The target is a bacterial oxidoreductase, or possibly one domain of it. The site lies on a pair of helices and the strands and loops beside them, and the binder is a nanobody.

Target sequence: MPDTLPLKDKIAFISGASRGIGAATAKALASKGAHAILSARTISGLEKTHDEIVAAGGAATIMPLDFKKEAHLDALGPTIFERFGQLDILIGNAASLGGLRPIGHTSPKVWEDTFKVNVHANYALIRTLDPLLRQSEAGRAVFISSQMAQFAEPFWGLYAATKTALNAMVLTYAAETVSPNLKANLFDPGTVNTKMLEEAYPGGYPDEQDLIDIKVVANKIVDCCLPDFVEHGKIIRAH

Starting nanobody: DVQLQASGGGSVQAGGSLRLSCVASQNFFGFFSLGWYRQVPGSQRERVALIAPLGIWIAGSVEGRFTISRDNAKNSIYLQMNNLKPEDSAVYYCRAFDMSYYWGQGTQVTVSS

This is the structural model for those sequences.
Amino acid sequence: MPDTLPLKDKIAFISGASRGIGAATAKALASKGAHAILSARTISGLEKTHDEIVAAGGAATIMPLDFKKEAHLDALGPTIFERFGQLDILIGNAASLGGLRPIGHTSPKVWEDTFKVNVHANYALIRTLDPLLRQSEAGRAVFISSQMAQFAEPFWGLYAATKTALNAMVLTYAAETVSPNLKANLFDPGTVNTKMLEEAYPGGYPDEQDLIDIKVVANKIVDCCLPDFVEHGKIIRAH
Amino acid sequence: DVQLQASGGGSVQAGGSLRLSCVASQNFFGFFSLGWYRQVPGSQRERVALIAPLGIWIAGSVEGRFTISRDNAKNSIYLQMNNLKPEDSAVYYCRAFDMSYYWGQGTQVTVSS
């Protein structure tokens, strides 16, 4: 097979791109020739991800956003269209843990804010970006989910509820998608050593041998974005 | 690629004002993210302000004193610096975040006590 840039001329939007899986995925997409639109609230993290991509010979743009502000998300599709005329890849990765507490001890504000980031923001992204993705010759939407949506674990209830809602929303979006070129999936990254994991386990995650390398996870997410990828309406797992 | 030219620096006494300008070498639309940075010799560049399609950010150390603005018709961004302090003395650079990375030519700001 010729050694090519299989995502050359593709435009990708990555939420939560300032660190963790989002930053790794953005770098991996750019290494395959995509232009990465990097979005997150933390500007210094976006600058770091941007500079790493450019230093490696890739292309990136930063677009700081607060994913709790729905009106700003509604403007995203028109803004991307005006600058790029297209969008080919959406990575819905931004998420908040919301703290680990019994459901009955979780404040209403924490509950609402976590849903705004993990669920409502991804709904807004679908609403504003779906028209662009459907116009692509190989539209790809990948939403980062969690195995915590699959079973009950004490103290994880808020996070699990948001990821369960995300799963239902994205699977339904995929079932409604009539365009043969657009593929929408969820991706379960397993357990990855990220700031979110450190927040969940302040004393350290107890079994380091269960951790999945973030570069491996990022590369598998990028595989879901390739033009010849075939799965649609699935929860794809890193393992 | 976008090339950037910063200007408007100079010497001013503490409490004074300066307005920096940054002109892009080619037309850009109001959807680019652009910023002002400053550097004291021997230190890393520090972000002072950033303007993006959907928002403006100002560093806490200059909040209330500095304002960033954009004029798309002139392919320019500006940094209005009021109530200047000696610690604001630095070389000021502008930067665009787009398909490639550019630092503009710097402009010296010197604030005497």

Residues are numbered sequentially along each chain, not by an antibody scheme, and every mutation is in the nanobody. All structures and binding outcomes here are computer predictions, not measurements. Each design is built on and compared with the template, the best design so far, which is initially the starting nanobody.

## Design 1: position 97

In CDR3, Phe97 rests against target Glu47, His50 and Ile62. What does F97M do?

Result: The design is a far poorer predicted binder and is dropped. It cannot be placed reliably on the target, so contacts offer no explanation.

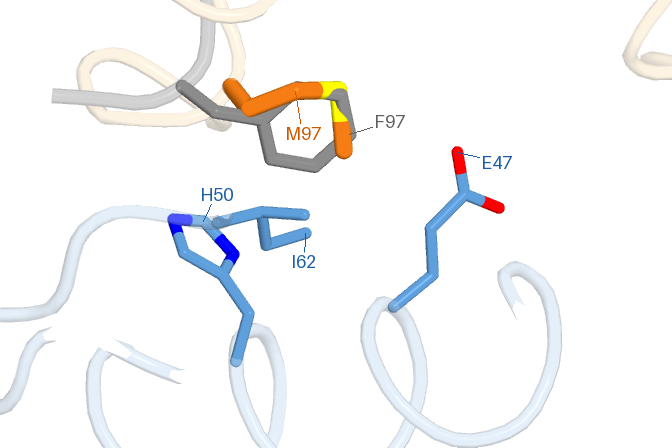
F97M beside target Glu47, His50 and Ile62, with the old side chain gray, the new one orange and target residues blue. These views use one predicted model apiece and draw its polar contacts as dashes; the text goes by what most predictions agree on, which may be fewer bonds.

## Design 2: position 54

Leu54 in CDR2 touches target Leu65. How does L54G fare?

Result: The predicted effect is strongly negative, and the template stays. The binding pose is uncertain, but removing the side chain probably costs a useful hydrophobic contact.

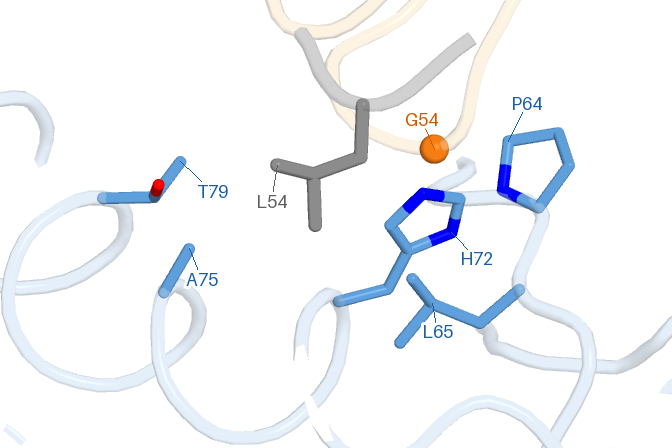
L54G, laid onto the earlier design's pose, near target Leu65, His72, Ala75 and Thr79.

## Design 3: positions 57 and 101

Trp57 in CDR2 lies against target Ile43 and Pro64, and Tyr101 in CDR3 against target Val54. What happens with W57D and Y101N together?

Result: This design ranks better and becomes the template. Asp57 still meets Ile43 but leaves Pro64, while Asn101 only grazes Val54. The reduced contacts do not explain the gain, and neither mutation can be credited alone.

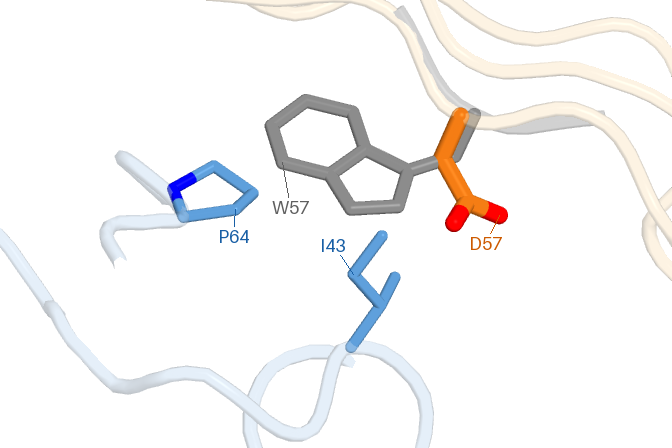
W57D with target Ile43 and Pro64.

## Design 4: position 54

In this template, Leu54 contacts target Leu65 and Leu76. What is the effect of L54F?

Result: The design is expected to be a stronger binder, and Phe54 is carried forward. Its ring keeps both contacts and also reaches target Met63, His72, Ala75 and Thr79. Target Pro64 now meets nanobody Ala52 instead of Leu50. A broad aromatic side chain probably covers this largely hydrophobic patch more fully than leucine.

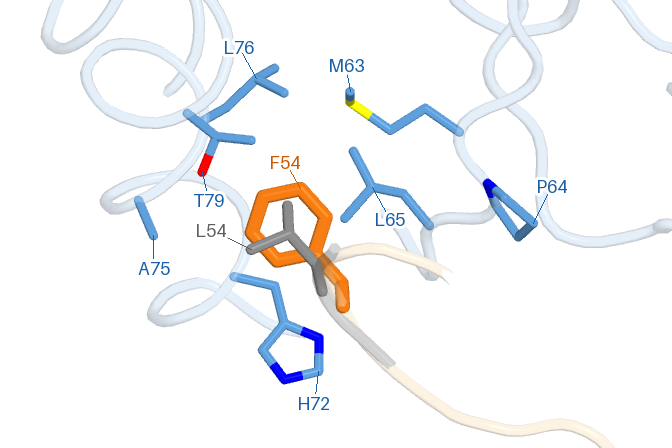
L54F among target Met63, Leu65, His72, Ala75, Leu76 and Thr79.

## Design 5: position 97

Phe97 still touches target Glu47, His50 and Ile62, and its backbone hydrogen-bonds to His50. What does F97M do on the present template?

Result: The mutation is computed to be favorable and joins the template. Met97 touches the same residues, but its backbone now bonds to the backbone of target Ile62. Nanobody Met99 also gains contact with target His35.

The same mutation fared very badly in design 1, so its value depends on the rest of the nanobody. Perhaps flexible methionine lets CDR3 settle against the strand only once the earlier mutations help hold the pose.

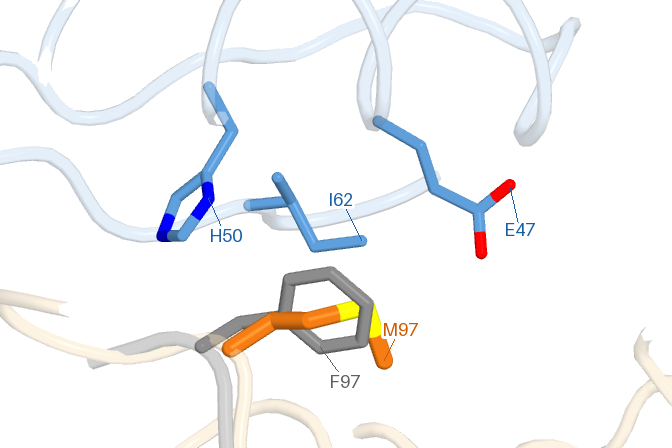
F97M with target Glu47, His50 and Ile62.

## Design 6: position 99

Met99 touches target His35, and its backbone hydrogen-bonds to target Ala60 and Thr61. How does M99A compare?

Result: Predicted binding is about the same, so Met99 stays. Ala99 keeps the Ala60 bond but loses the other contacts, while the backbone of nanobody Asp98 gains a bond to target His50. The methionine side chain appears to add little.

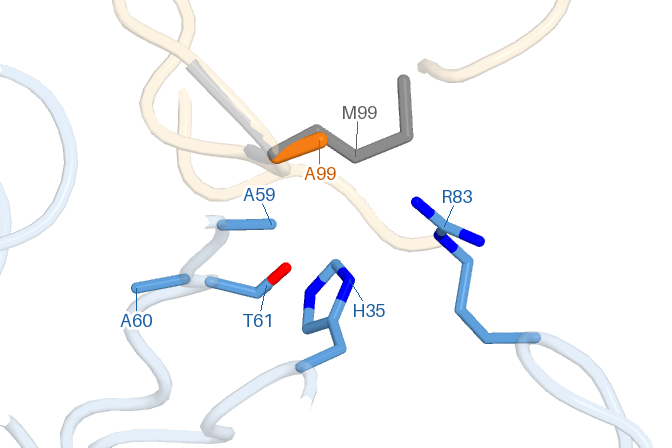
M99A near target His35, Ala60 and Thr61.

## Design 7: positions 32 and 98

Phe32 in CDR1 nestles among target Thr61, Met63, Thr79, Arg83 and Phe84. Asp98 hydrogen-bonds to that Thr61 and forms a salt bridge with Arg83. What follows from F32Y with D98H?

Result: The pair is a poorer predicted binder and is not kept. Tyr32 retains only Arg83. His98 keeps the Thr61 bond and touches Phe84, but the salt bridge is gone. Nanobody Pro53 and Met97 also lose touch with target Thr79 and Glu47, respectively. A hydroxyl that fits poorly, the missing charge, or both could be responsible.

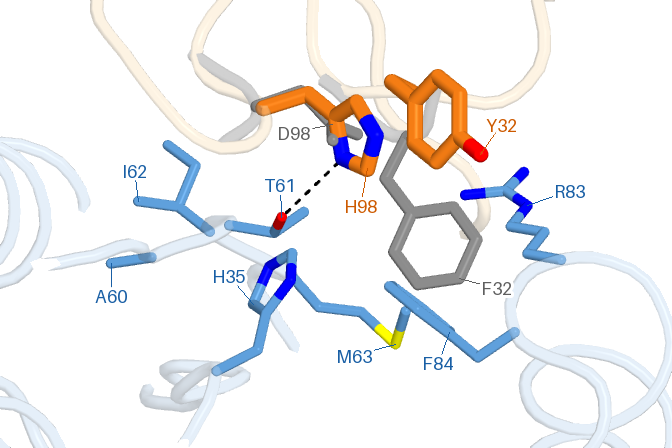
F32Y and D98H near target Thr61, Met63, Arg83 and Phe84.

## Design 8: position 55

Gly55 in CDR2 has no consistent contact with the target. What does G55L bring?

Result: The design ranks level with the template, which keeps glycine. Leu55 reaches target Pro64, and nanobody Arg47 adds close contact with target Glu47. There seems to be room for a side chain here, but little reward.

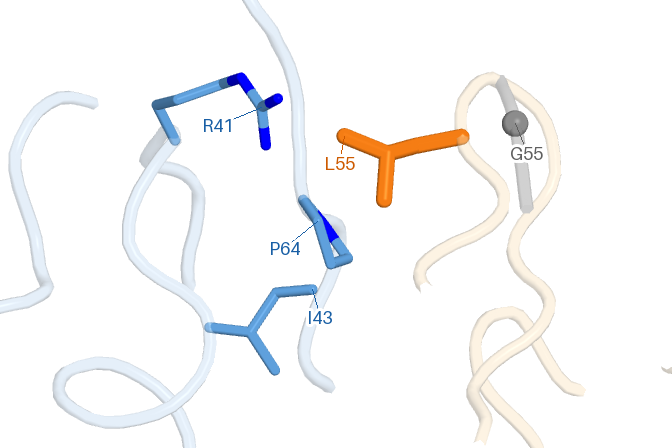
G55L near target Arg41, Ile43 and Pro64.

## Design 9: position 100

Ser100 only brushes target His50, Val54 and Ala60. Does S100G change anything?

Result: The predicted effect is neutral, and serine remains. The Gly100 backbone hydrogen-bonds to target His50, while nanobody Met97 slips away from target Glu47. These shifts may offset each other, or both may be minor.

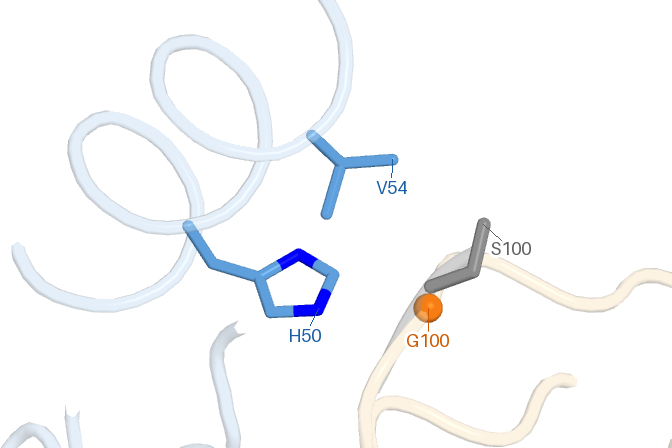
S100G beside target His50 and Val54.

## Design 10: position 95

Arg95 forms salt bridges with target Glu47 and Asp51. How does R95N turn out?

Result: The design is expected to be a much weaker binder and is discarded. Asn95 makes no lasting target contact, and nanobody Asn101 loses a hydrogen bond to target Asp51. New contacts from nanobody Arg47 and Met99 to target Glu47 and Ala59, respectively, do not compensate. Short, neutral asparagine probably lacks both the reach and the charge that this acidic helix face favors.

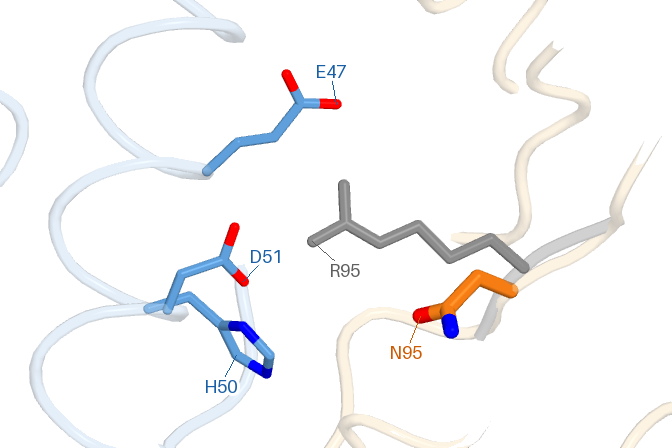
R95N facing target Glu47, His50 and Asp51.

## Design 11: position 54

Phe54 spans target Met63, Leu65, His72, Ala75, Leu76 and Thr79. What does F54L do with Met97 in place?

Result: It ranks worse, so phenylalanine is retained. Leu54 touches only target Leu65, and nanobody Met97 loses its contact with target Glu47 and its backbone bond to Ile62. This agrees with design 4 and suggests that the ring also steadies the way CDR3 sits.

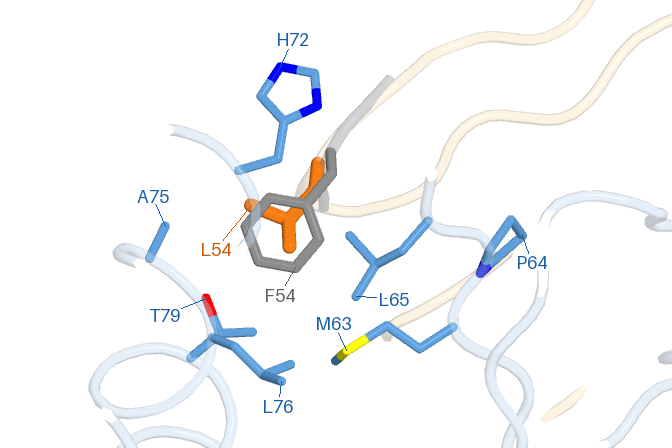
F54L among target Met63, Leu65, His72, Ala75, Leu76 and Thr79.

## Design 12: positions 99 and 100

Met99 meets target His35, Ala60 and Thr61, while Ser100 lightly contacts target His50, Val54 and Ala60. What if M99A and S100G are combined?

Result: Predicted binding hardly moves, and the template stands. Ala99 gives up His35 but keeps its backbone bonds to Ala60 and Thr61, and the Gly100 backbone bonds to His50. This stretch apparently works mainly through its backbone.

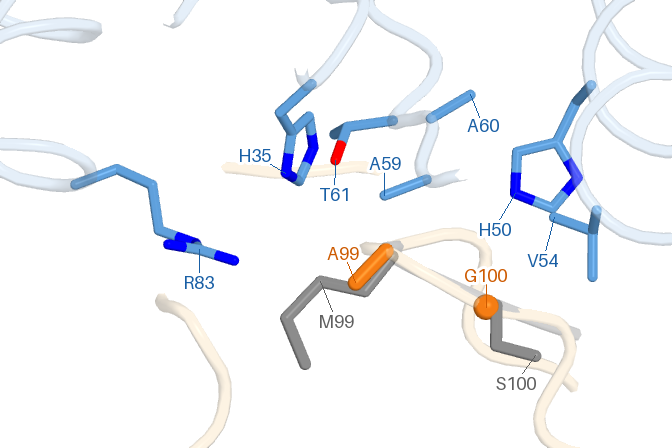
M99A and S100G near target His35, His50, Val54, Ala60 and Thr61.

## Design 13: position 98

Asp98 hydrogen-bonds to target Thr61 and pairs with the charge of target Arg83. What is the outcome of D98L?

Result: The mutation is computed to be highly unfavorable and is left behind. Leu98 merely skims target His50, Ala60 and Thr61. The backbone bonds from nanobody Met97 to target Ile62 and from Met99 to target Ala60 also vanish. Leucine can form neither of aspartate's side-chain bonds, which likely hold CDR3 against the strand.

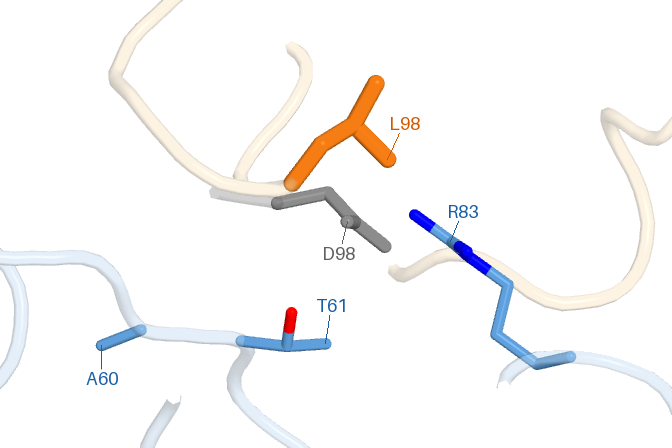
D98L near target Ala60, Thr61 and Arg83.

## Design 14: positions 55 and 99

Gly55 stands clear of the target, while Met99 contacts target His35, Ala60 and Thr61. How do G55L and M99A perform together?

Result: The design is about as good a predicted binder as the template, which is kept. Leu55 touches target Pro64, Ala99 holds only its backbone bond to Ala60, and the backbone of nanobody Asp98 bonds to target His50. Together, as separately, these mutations seem to matter little.

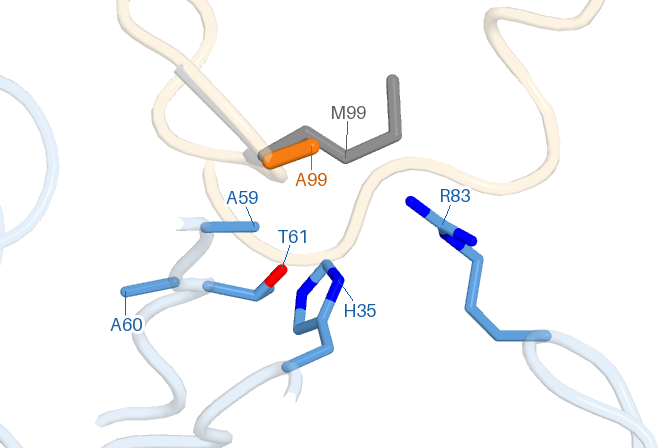
M99A near target His35, Ala60 and Thr61.

## The best design

Design 5 is the best overall, carrying L54F, W57D, F97M and Y101N. It is a far better predicted binder than the starting nanobody, and its interface is modelled with confidence.

Final sequence: DVQLQASGGGSVQAGGSLRLSCVASQNFFGFFSLGWYRQVPGSQRERVALIAPFGIDIAGSVEGRFTISRDNAKNSIYLQMNNLKPEDSAVYYCRAMDMSNYWGQGTQVTVSS

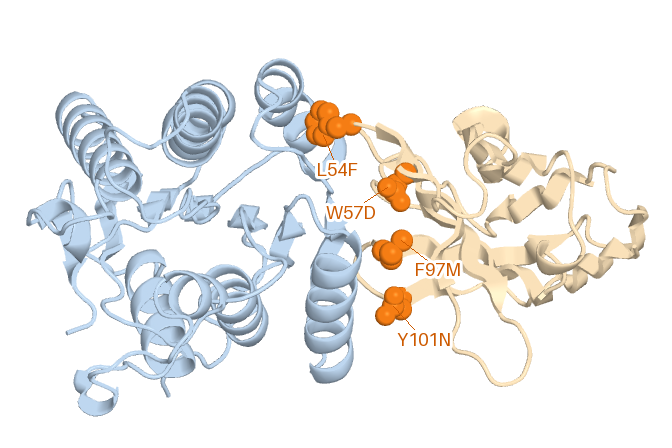
The final complex, with the target pale blue, the nanobody pale orange and side chains that differ from the start as orange spheres.

## What this target wants

The predictions favor a large aromatic side chain at nanobody position 54, covering the patch around target Leu65 and Leu76. They also favor complementary charges: nanobody Arg95 facing target Glu47 and Asp51, and nanobody Asp98 engaging target Thr61 and Arg83.

Between these, CDR3 lies along the target strand from Ala60 to Ile62, held by backbone hydrogen bonds. Methionine is preferred at nanobody position 97, but only in the improved background. Asp57 and Asn101 are favored as a pair, and Phe32 is the safer choice, though it is never tested alone. Positions 55, 99 and 100 tolerate the substitutions tried without predicted gain.

The changes to avoid, by these predictions, are shrinking the nanobody's side chain at 54 and removing the charge at 95 or 98.